# Interface replacements in a nanobody against ATG8B

The target is autophagy-related protein 8B (ATG8B) of land plants, a ubiquitin-like protein involved in forming autophagosomes.

Target sequence: MAKSSFKLDHTLERRQAEANRIREKYSDRIPVIVEKAERSDIPDIDKKKYLVPADLTVGQFVYVVRKRIKLSPEKAIFIFVKNTLPPTAALMSAIYEENKDEDGFLYMTYSGENTFGLL

The site centers on the target strand from Lys49 to Pro53. Around it lie hydrophobic residues, including Ile22, Pro31, Phe61 and Val64, and the basic residues Lys25, Arg29, Lys47 and Arg68.

Starting nanobody: EVQLVESGGGLVQPGGSLRLSCAASGFTFSSYTVAWFRQAPGKEREFVAESSKDWPPMYGASVVGRFTMSRDDSKNTVYLQMNSLRAEDTAVYYCAAHGEGSASNRYRYWGQGTLVTVSS

Numbering is sequential along each chain, without an antibody scheme. The binder initially engages mostly through CDR2, while its framework residues Ala61 and Val64 meet target Gln60. All structures and outcomes here are computed predictions, untested by experiment.

Each candidate makes replacements in the incumbent, the best binder so far, and is compared with it. Replacements carry forward only when a candidate becomes the incumbent.

## Met58Glu + Ser104His

Binder Met58, in CDR2, rests against target Val52, Pro53, Phe61 and Val64, while Ser104 in CDR3 has no lasting contact. The pair is computed to be strongly unfavorable. No reliable pose emerges, so the cause is uncertain, but burying a carboxylate in a hydrophobic patch is probably costly.

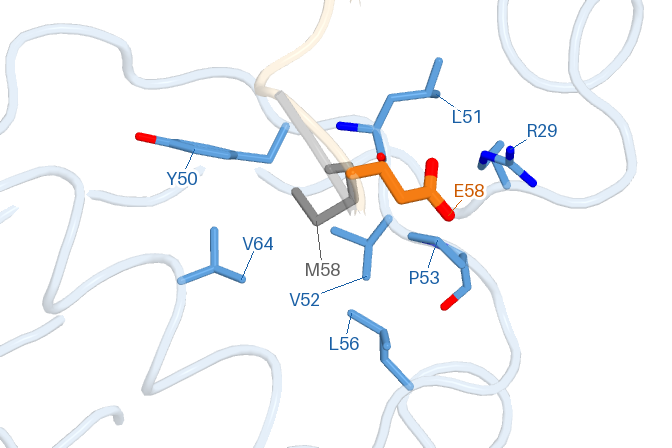
Met58Glu is laid onto the earlier pose near target Val52, Pro53 and Val64, with the old side chain gray, the new orange and target residues blue. The close-ups each come from a single predicted structure, whose polar contacts are dashed; the text goes by what most predictions agree on, which may be fewer bonds.

## His98Phe + Asn105Trp

Both replacements put large aromatic groups into CDR3, where His98 grazes target Lys25 and binder Asn105 has no regular partner. The computed effect is very unfavorable, and the nanobody cannot be placed with confidence. Hydrophobic rings may suit this polar edge of the site poorly.

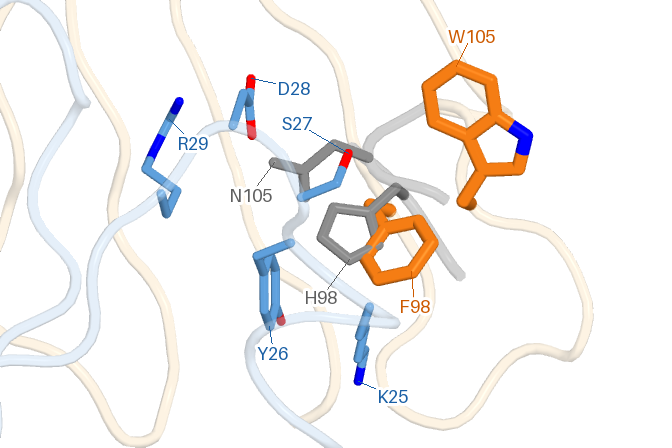
His98Phe + Asn105Trp is overlaid on the earlier pose beside target Lys25 to Arg29.

## His98Phe + Asn105Gly

Phenylalanine again replaces the histidine near target Lys25, and the uncommitted binder Asn105 becomes glycine. This too is computed to be strongly unfavorable, with no dependable pose. A similar result with both a huge and a minimal residue at 105 casts suspicion on Phe98, although it is not tested alone.

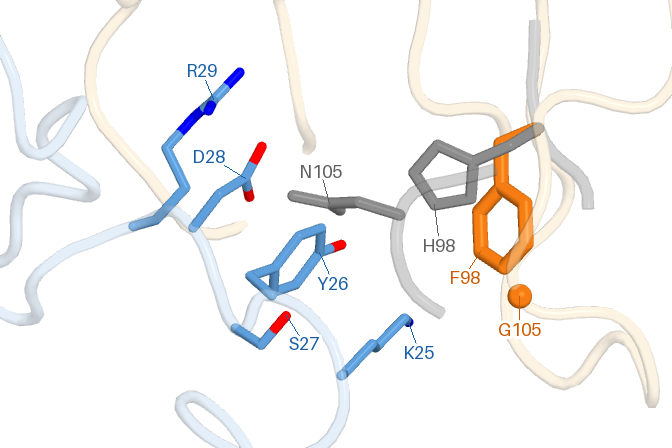
His98Phe + Asn105Gly is superimposed on the earlier pose near target Lys25, Tyr26 and Arg29.

## Glu50Tyr + Pro57Gly

In CDR2, Glu50 forms a salt bridge with target Arg29, and binder Pro57 lightly touches target Val64 and Arg68. Replacing both is computed to be highly unfavorable. The pose is unresolved; plausibly, tyrosine gives up the charge pair while glycine loosens the loop.

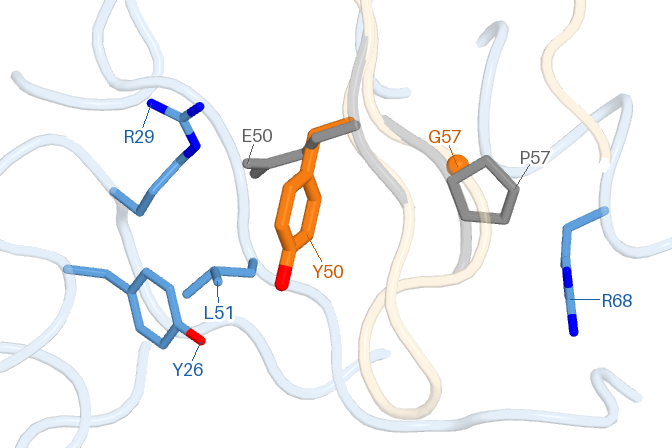
Glu50Tyr + Pro57Gly is laid onto the earlier pose with target Arg29, Leu51 and Arg68.

## Glu50Asp + Pro56Ala + Ser104Thr

Binder Glu50 pairs with target Arg29, CDR2's Pro56 lies against target Lys47, Tyr50 and Arg68, and binder Ser104 has no stable contact. The candidate is computed to be strongly favorable and becomes the incumbent.

Asp50 keeps the salt bridge, and Thr104 remains unengaged. Ala56 still meets target Lys47 and Tyr50 and adds a backbone-to-backbone hydrogen bond with target Lys49. Proline has no amide hydrogen, so alanine may let the loop pair with the target strand. Binder Lys53 also gains a backbone hydrogen bond to target Lys47, and binder Trp55 reaches target Pro31. The three replacements' contributions cannot be separated.

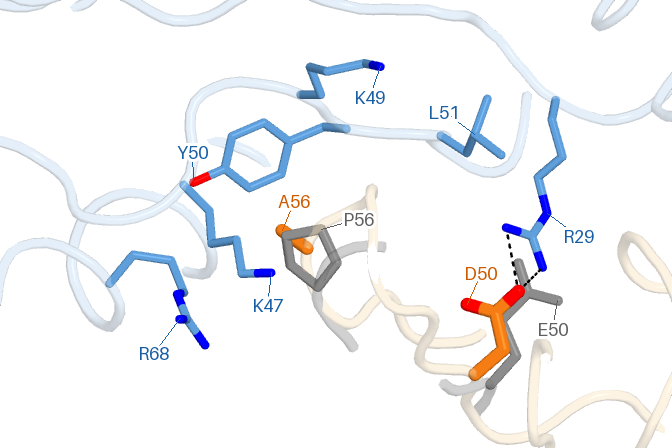
Pro56Ala and Glu50Asp appear with target Arg29, Lys47, Lys49 and Tyr50.

## Asp50Gly + Arg106Asn

The incumbent's Asp50 bridges to target Arg29, and Arg106 in CDR3 hydrogen-bonds to the backbone of target Lys25. Here the computed effect is unfavorable. Neither new residue holds a contact, so the loss of either polar link could be responsible.

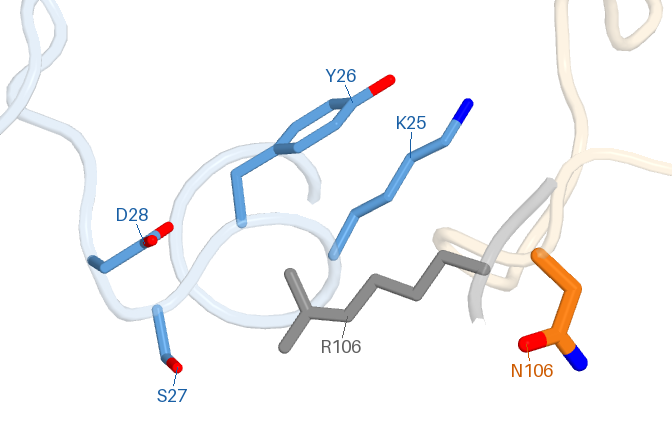
Arg106Asn is shown beside target Lys25, Tyr26, Ser27 and Asp28.

## Asp50Tyr + Glu100Gln

Two binder acids become neutral: Asp50, the partner of target Arg29, and CDR3's Glu100, which lies against target Lys25 and Tyr26 and forms a salt bridge with that lysine. The combination is computed to be unfavorable. The new tyrosine leans on target Leu51, while Gln100 disengages. The added packing apparently cannot repay two lost charge pairs.

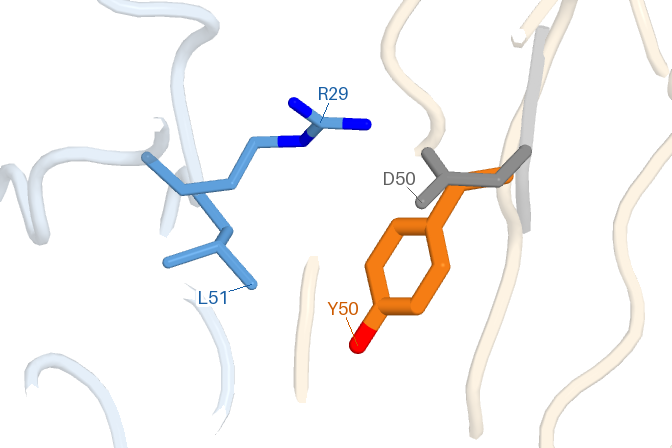
Asp50Tyr is drawn with target Arg29 and Leu51.

## Asp50Glu + Arg106Glu

This candidate lengthens the acid facing target Arg29 and reverses the charge of the residue bonded to the backbone of target Lys25. It is computed to be unfavorable by a wide margin. Glu50 retains the salt bridge and binder Pro57 settles against target Arg68, but Glu106 has no partner. The lost hydrogen bond, the charge reversal and the longer acid could each contribute.

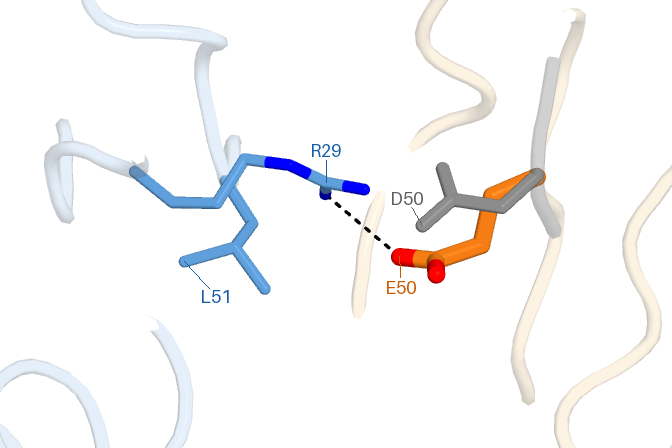
Asp50Glu sits beside target Arg29 and Leu51.

## Trp55Tyr + Ala56Thr + Tyr59Phe

In CDR2, Trp55 nestles among target Ile22, Pro31, Lys49, Tyr50, Leu51 and Phe105. Binder Ala56 pairs with the backbone of target Lys49, and binder Tyr59 skims target Pro53, Leu56 and Val64. Together the replacements are computed to be very unfavorable.

Tyr55 gains a hydrogen bond to target Glu18 but loses target Pro31 and Phe105. Thr56 keeps the backbone pairing, adds another hydrogen bond to target Lys49 and touches target Arg68, while Phe59 behaves like the tyrosine. Binder Lys53 loses its bond to target Lys47. The new hydrogen bonds seem not to compensate for a less filled pocket or a shifted loop.

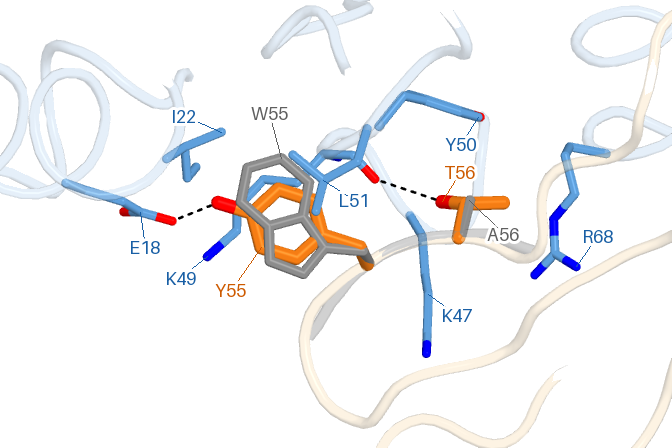
Trp55Tyr and Ala56Thr are shown among target Glu18, Ile22, Lys49, Tyr50 and Leu51.

## Ser52Gln + Met58Phe + Glu100Tyr

Three binder side chains grow: CDR2's Ser52, which brushes target Lys47; Met58, on the patch around target Val52; and Glu100, paired with target Lys25. The computed result is strongly unfavorable, with no trustworthy pose. Crowding in CDR2 and removal of the salt bridge are both possible causes.

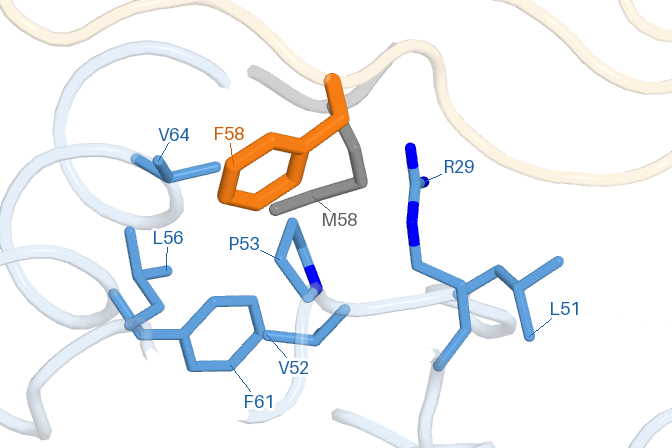
Met58Phe appears with target Val52, Pro53, Phe61 and Val64.

## Pro57Glu + Ala103Ser

Binder Pro57 makes only glancing contact with target Val64 and Arg68, and Ala103 in CDR3 has no consistent partner. This pair is computed to be favorable, giving a new incumbent.

Glu57 forms a salt bridge with target Arg68, which binder Ala56 now also contacts, and Ser103 just reaches target Lys25. The new charge pair is the likelier explanation, though neither replacement is isolated.

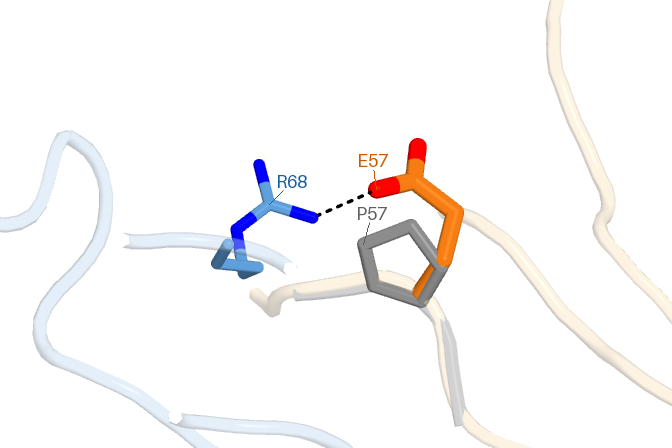
Pro57Glu is shown with target Arg68.

## Asp54Glu + Arg106Lys

Asp54 in CDR2 grazes target Lys49, and binder Arg106 no longer holds a contact in this incumbent. These charge-preserving replacements are computed to be about neutral and are not kept. Glu54 lies against target Lys49 and forms a salt bridge with it, but also approaches target Glu18, so attraction and repulsion may cancel. Lys106 stays unengaged.

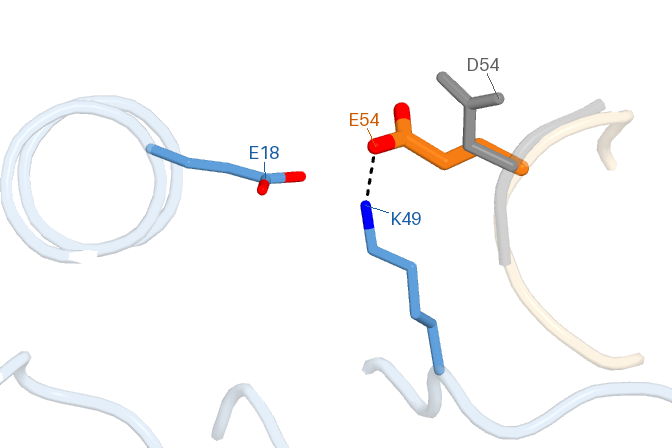
Asp54Glu is drawn with target Glu18 and Lys49.

## Thr33Ser + Ala56Val

Thr33 in CDR1 lightly touches target Tyr26. Binder Ala56 fits against target Lys47, Tyr50 and Arg68 while bonding to the strand's backbone. A large unfavorable effect is computed for the pair.

Val56 keeps alanine's contacts, but Ser33 disengages, and CDR3's His98, Ser102 and Asn105 lose their links to target Lys25 and Tyr26. The branched valine might tilt the nanobody, or Thr33 might support CDR3; the contacts do not settle which.

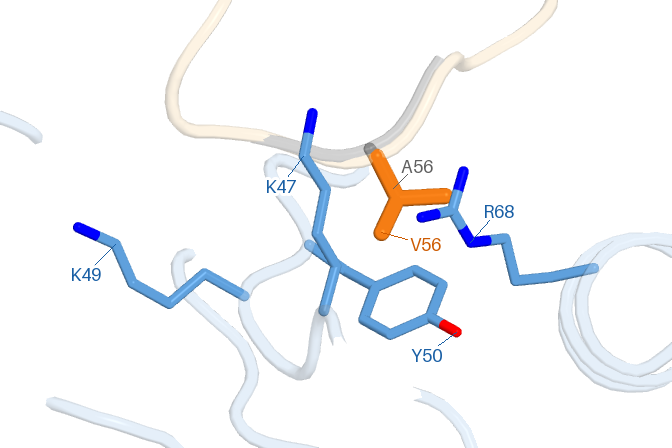
Ala56Val appears among target Lys47, Lys49, Tyr50 and Arg68.

## Met58Gln + Ser102Lys + Ser103Met

Binder Met58 now covers target Tyr50, Val52, Pro53 and Phe61. In CDR3, Ser102 makes a backbone hydrogen bond to target Lys25, which binder Ser103 brushes. The set is computed to be highly unfavorable.

Gln58 contacts target Leu51, Val52 and Pro53 but neither aromatic ring. Lys102 loses the hydrogen bond, and Met103 remains marginal. A polar group on the hydrophobic patch and a positive charge near target Lys25 may both hurt.

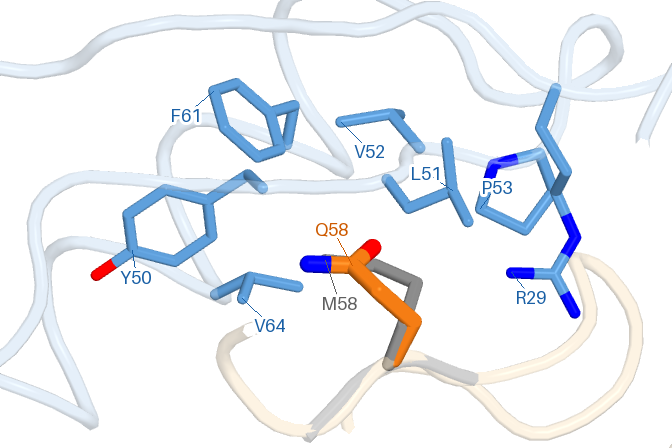
Met58Gln is shown with target Tyr50, Leu51, Val52, Pro53 and Phe61.

## Met58Asp + Tyr59Ser

Short polar residues replace binder Met58, on the hydrophobic patch, and binder Tyr59, which skims target Pro53, Leu56 and Val64. The outcome is computed to be strongly unfavorable, and the binding mode becomes uncertain. As with glutamate at 58, an acid probably cannot substitute for nonpolar packing.

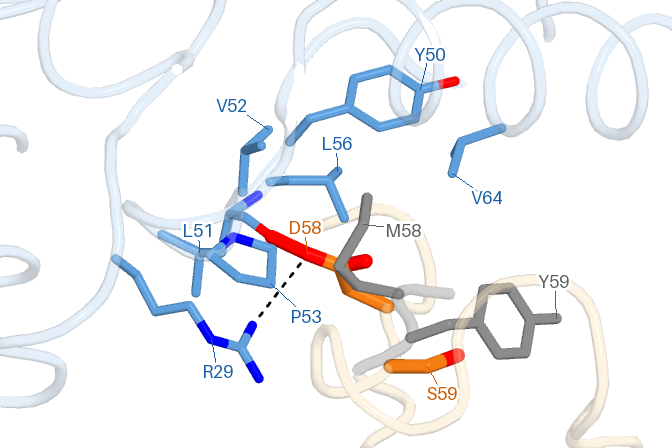
Met58Asp + Tyr59Ser is drawn near target Val52, Pro53, Leu56 and Val64.

## His98Gln + Gly101Ser

In the incumbent's CDR3, His98 hydrogen-bonds to target Tyr26, while binder Gly101 has no persistent contact. Computed to be favorable, this candidate takes over as incumbent.

Gln98 hydrogen-bonds to both Lys25 and Tyr26 of the target, suggesting that a flexible amide, able to donate and accept, suits this polar edge. Ser101 finds no partner, although it could help by restricting the loop.

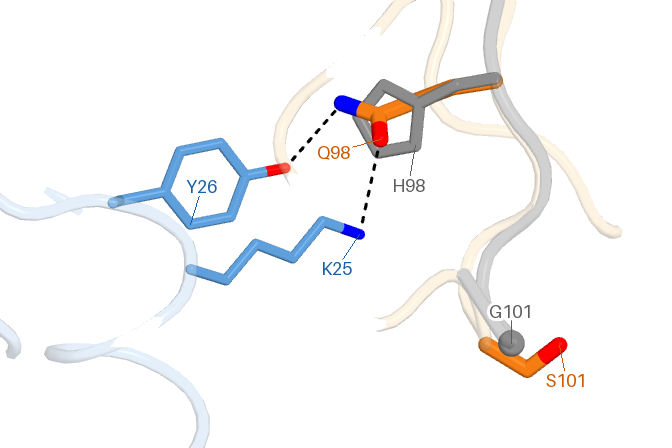
His98Gln + Gly101Ser appears beside target Lys25 and Tyr26.

## Asp54Glu + Ser103Arg

Binder Asp54 and Ser103 make slight contact with target Lys49 and Lys25, respectively. Essentially no change is computed, and the incumbent stays. Glu54 again pairs with target Lys49 while nearing target Glu18, consistent with offsetting charges. Arg103 remains peripheral, and a new backbone hydrogen bond from binder Trp55 to target Lys47 brings no evident net gain.

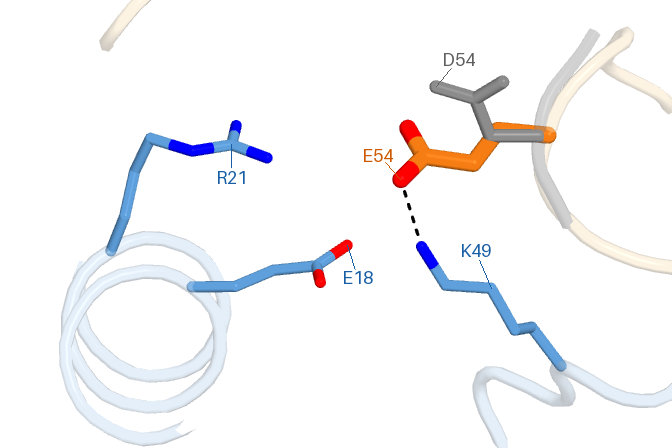
Asp54Glu is shown with target Glu18, Arg21 and Lys49.

## Trp55Asp + Met58Phe + Tyr59Trp

Binder Trp55 fills the pocket around target Ile22 and Leu51, binder Met58 covers the neighboring patch, and binder Tyr59 borders it. The computed effect of replacing all three is very unfavorable. No convincing pose results. Trading an indole for a small acid is a likely cause, though the larger rings at 58 and 59 may also fit poorly.

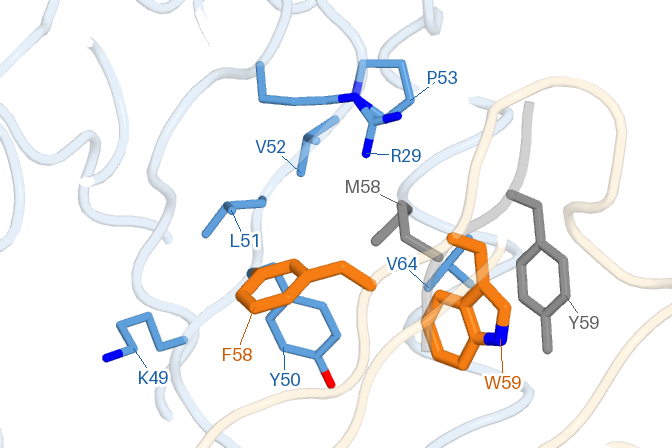
Met58Phe and Tyr59Trp are drawn with target Tyr50, Val52, Pro53 and Val64.

## The resulting nanobody

The best design overall carries Glu50Asp + Pro56Ala + Pro57Glu + His98Gln + Gly101Ser + Ala103Ser + Ser104Thr. Relative to the start, this set is computed to be strongly favorable, and its interface is predicted with confidence.

Final sequence: EVQLVESGGGLVQPGGSLRLSCAASGFTFSSYTVAWFRQAPGKEREFVADSSKDWAEMYGASVVGRFTMSRDDSKNTVYLQMNSLRAEDTAVYYCAAQGESSSTNRYRYWGQGTLVTVSS

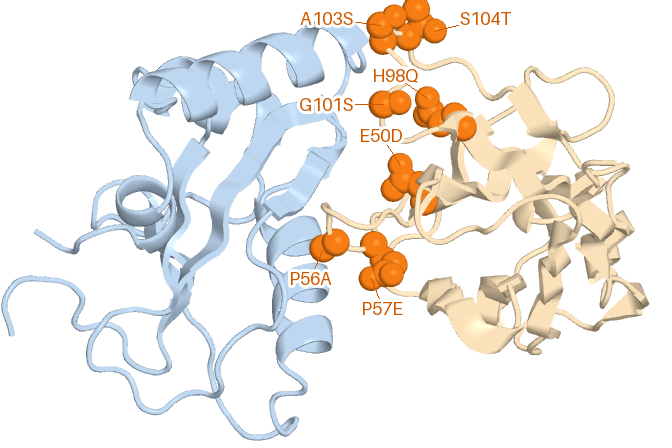
The whole complex shows the target in pale blue, the binder in pale orange and the side chains that differ from the start as orange spheres.

## What ATG8B wants from a binder

The predictions favor a CDR2 that lies along the target strand with two hydrophobic anchors: binder Trp55 in the pocket formed around target Ile22, Pro31 and Leu51, and binder Met58 on target Tyr50, Val52, Pro53 and Phe61. Between them they favor a small residue capable of backbone pairing, alanine at 56.

Around this core, the favored side chains complement the target's basic rim. Binder Asp50 pairs with target Arg29, binder Glu57 with target Arg68, and binder Gln98 hydrogen-bonds to target Lys25 and Tyr26, supported by CDR3's Ser102 and Asn105. Either acid appears acceptable at binder position 54.

The predictions disfavor candidates that shrink Trp55, put polar residues or phenylalanine at 58, add branching at 56, remove the acid at 50 or place phenylalanine at 98. Because replacements always come in groups, these positional preferences are inferences. New polar contacts look most useful when both anchors and the existing loop contacts stay intact.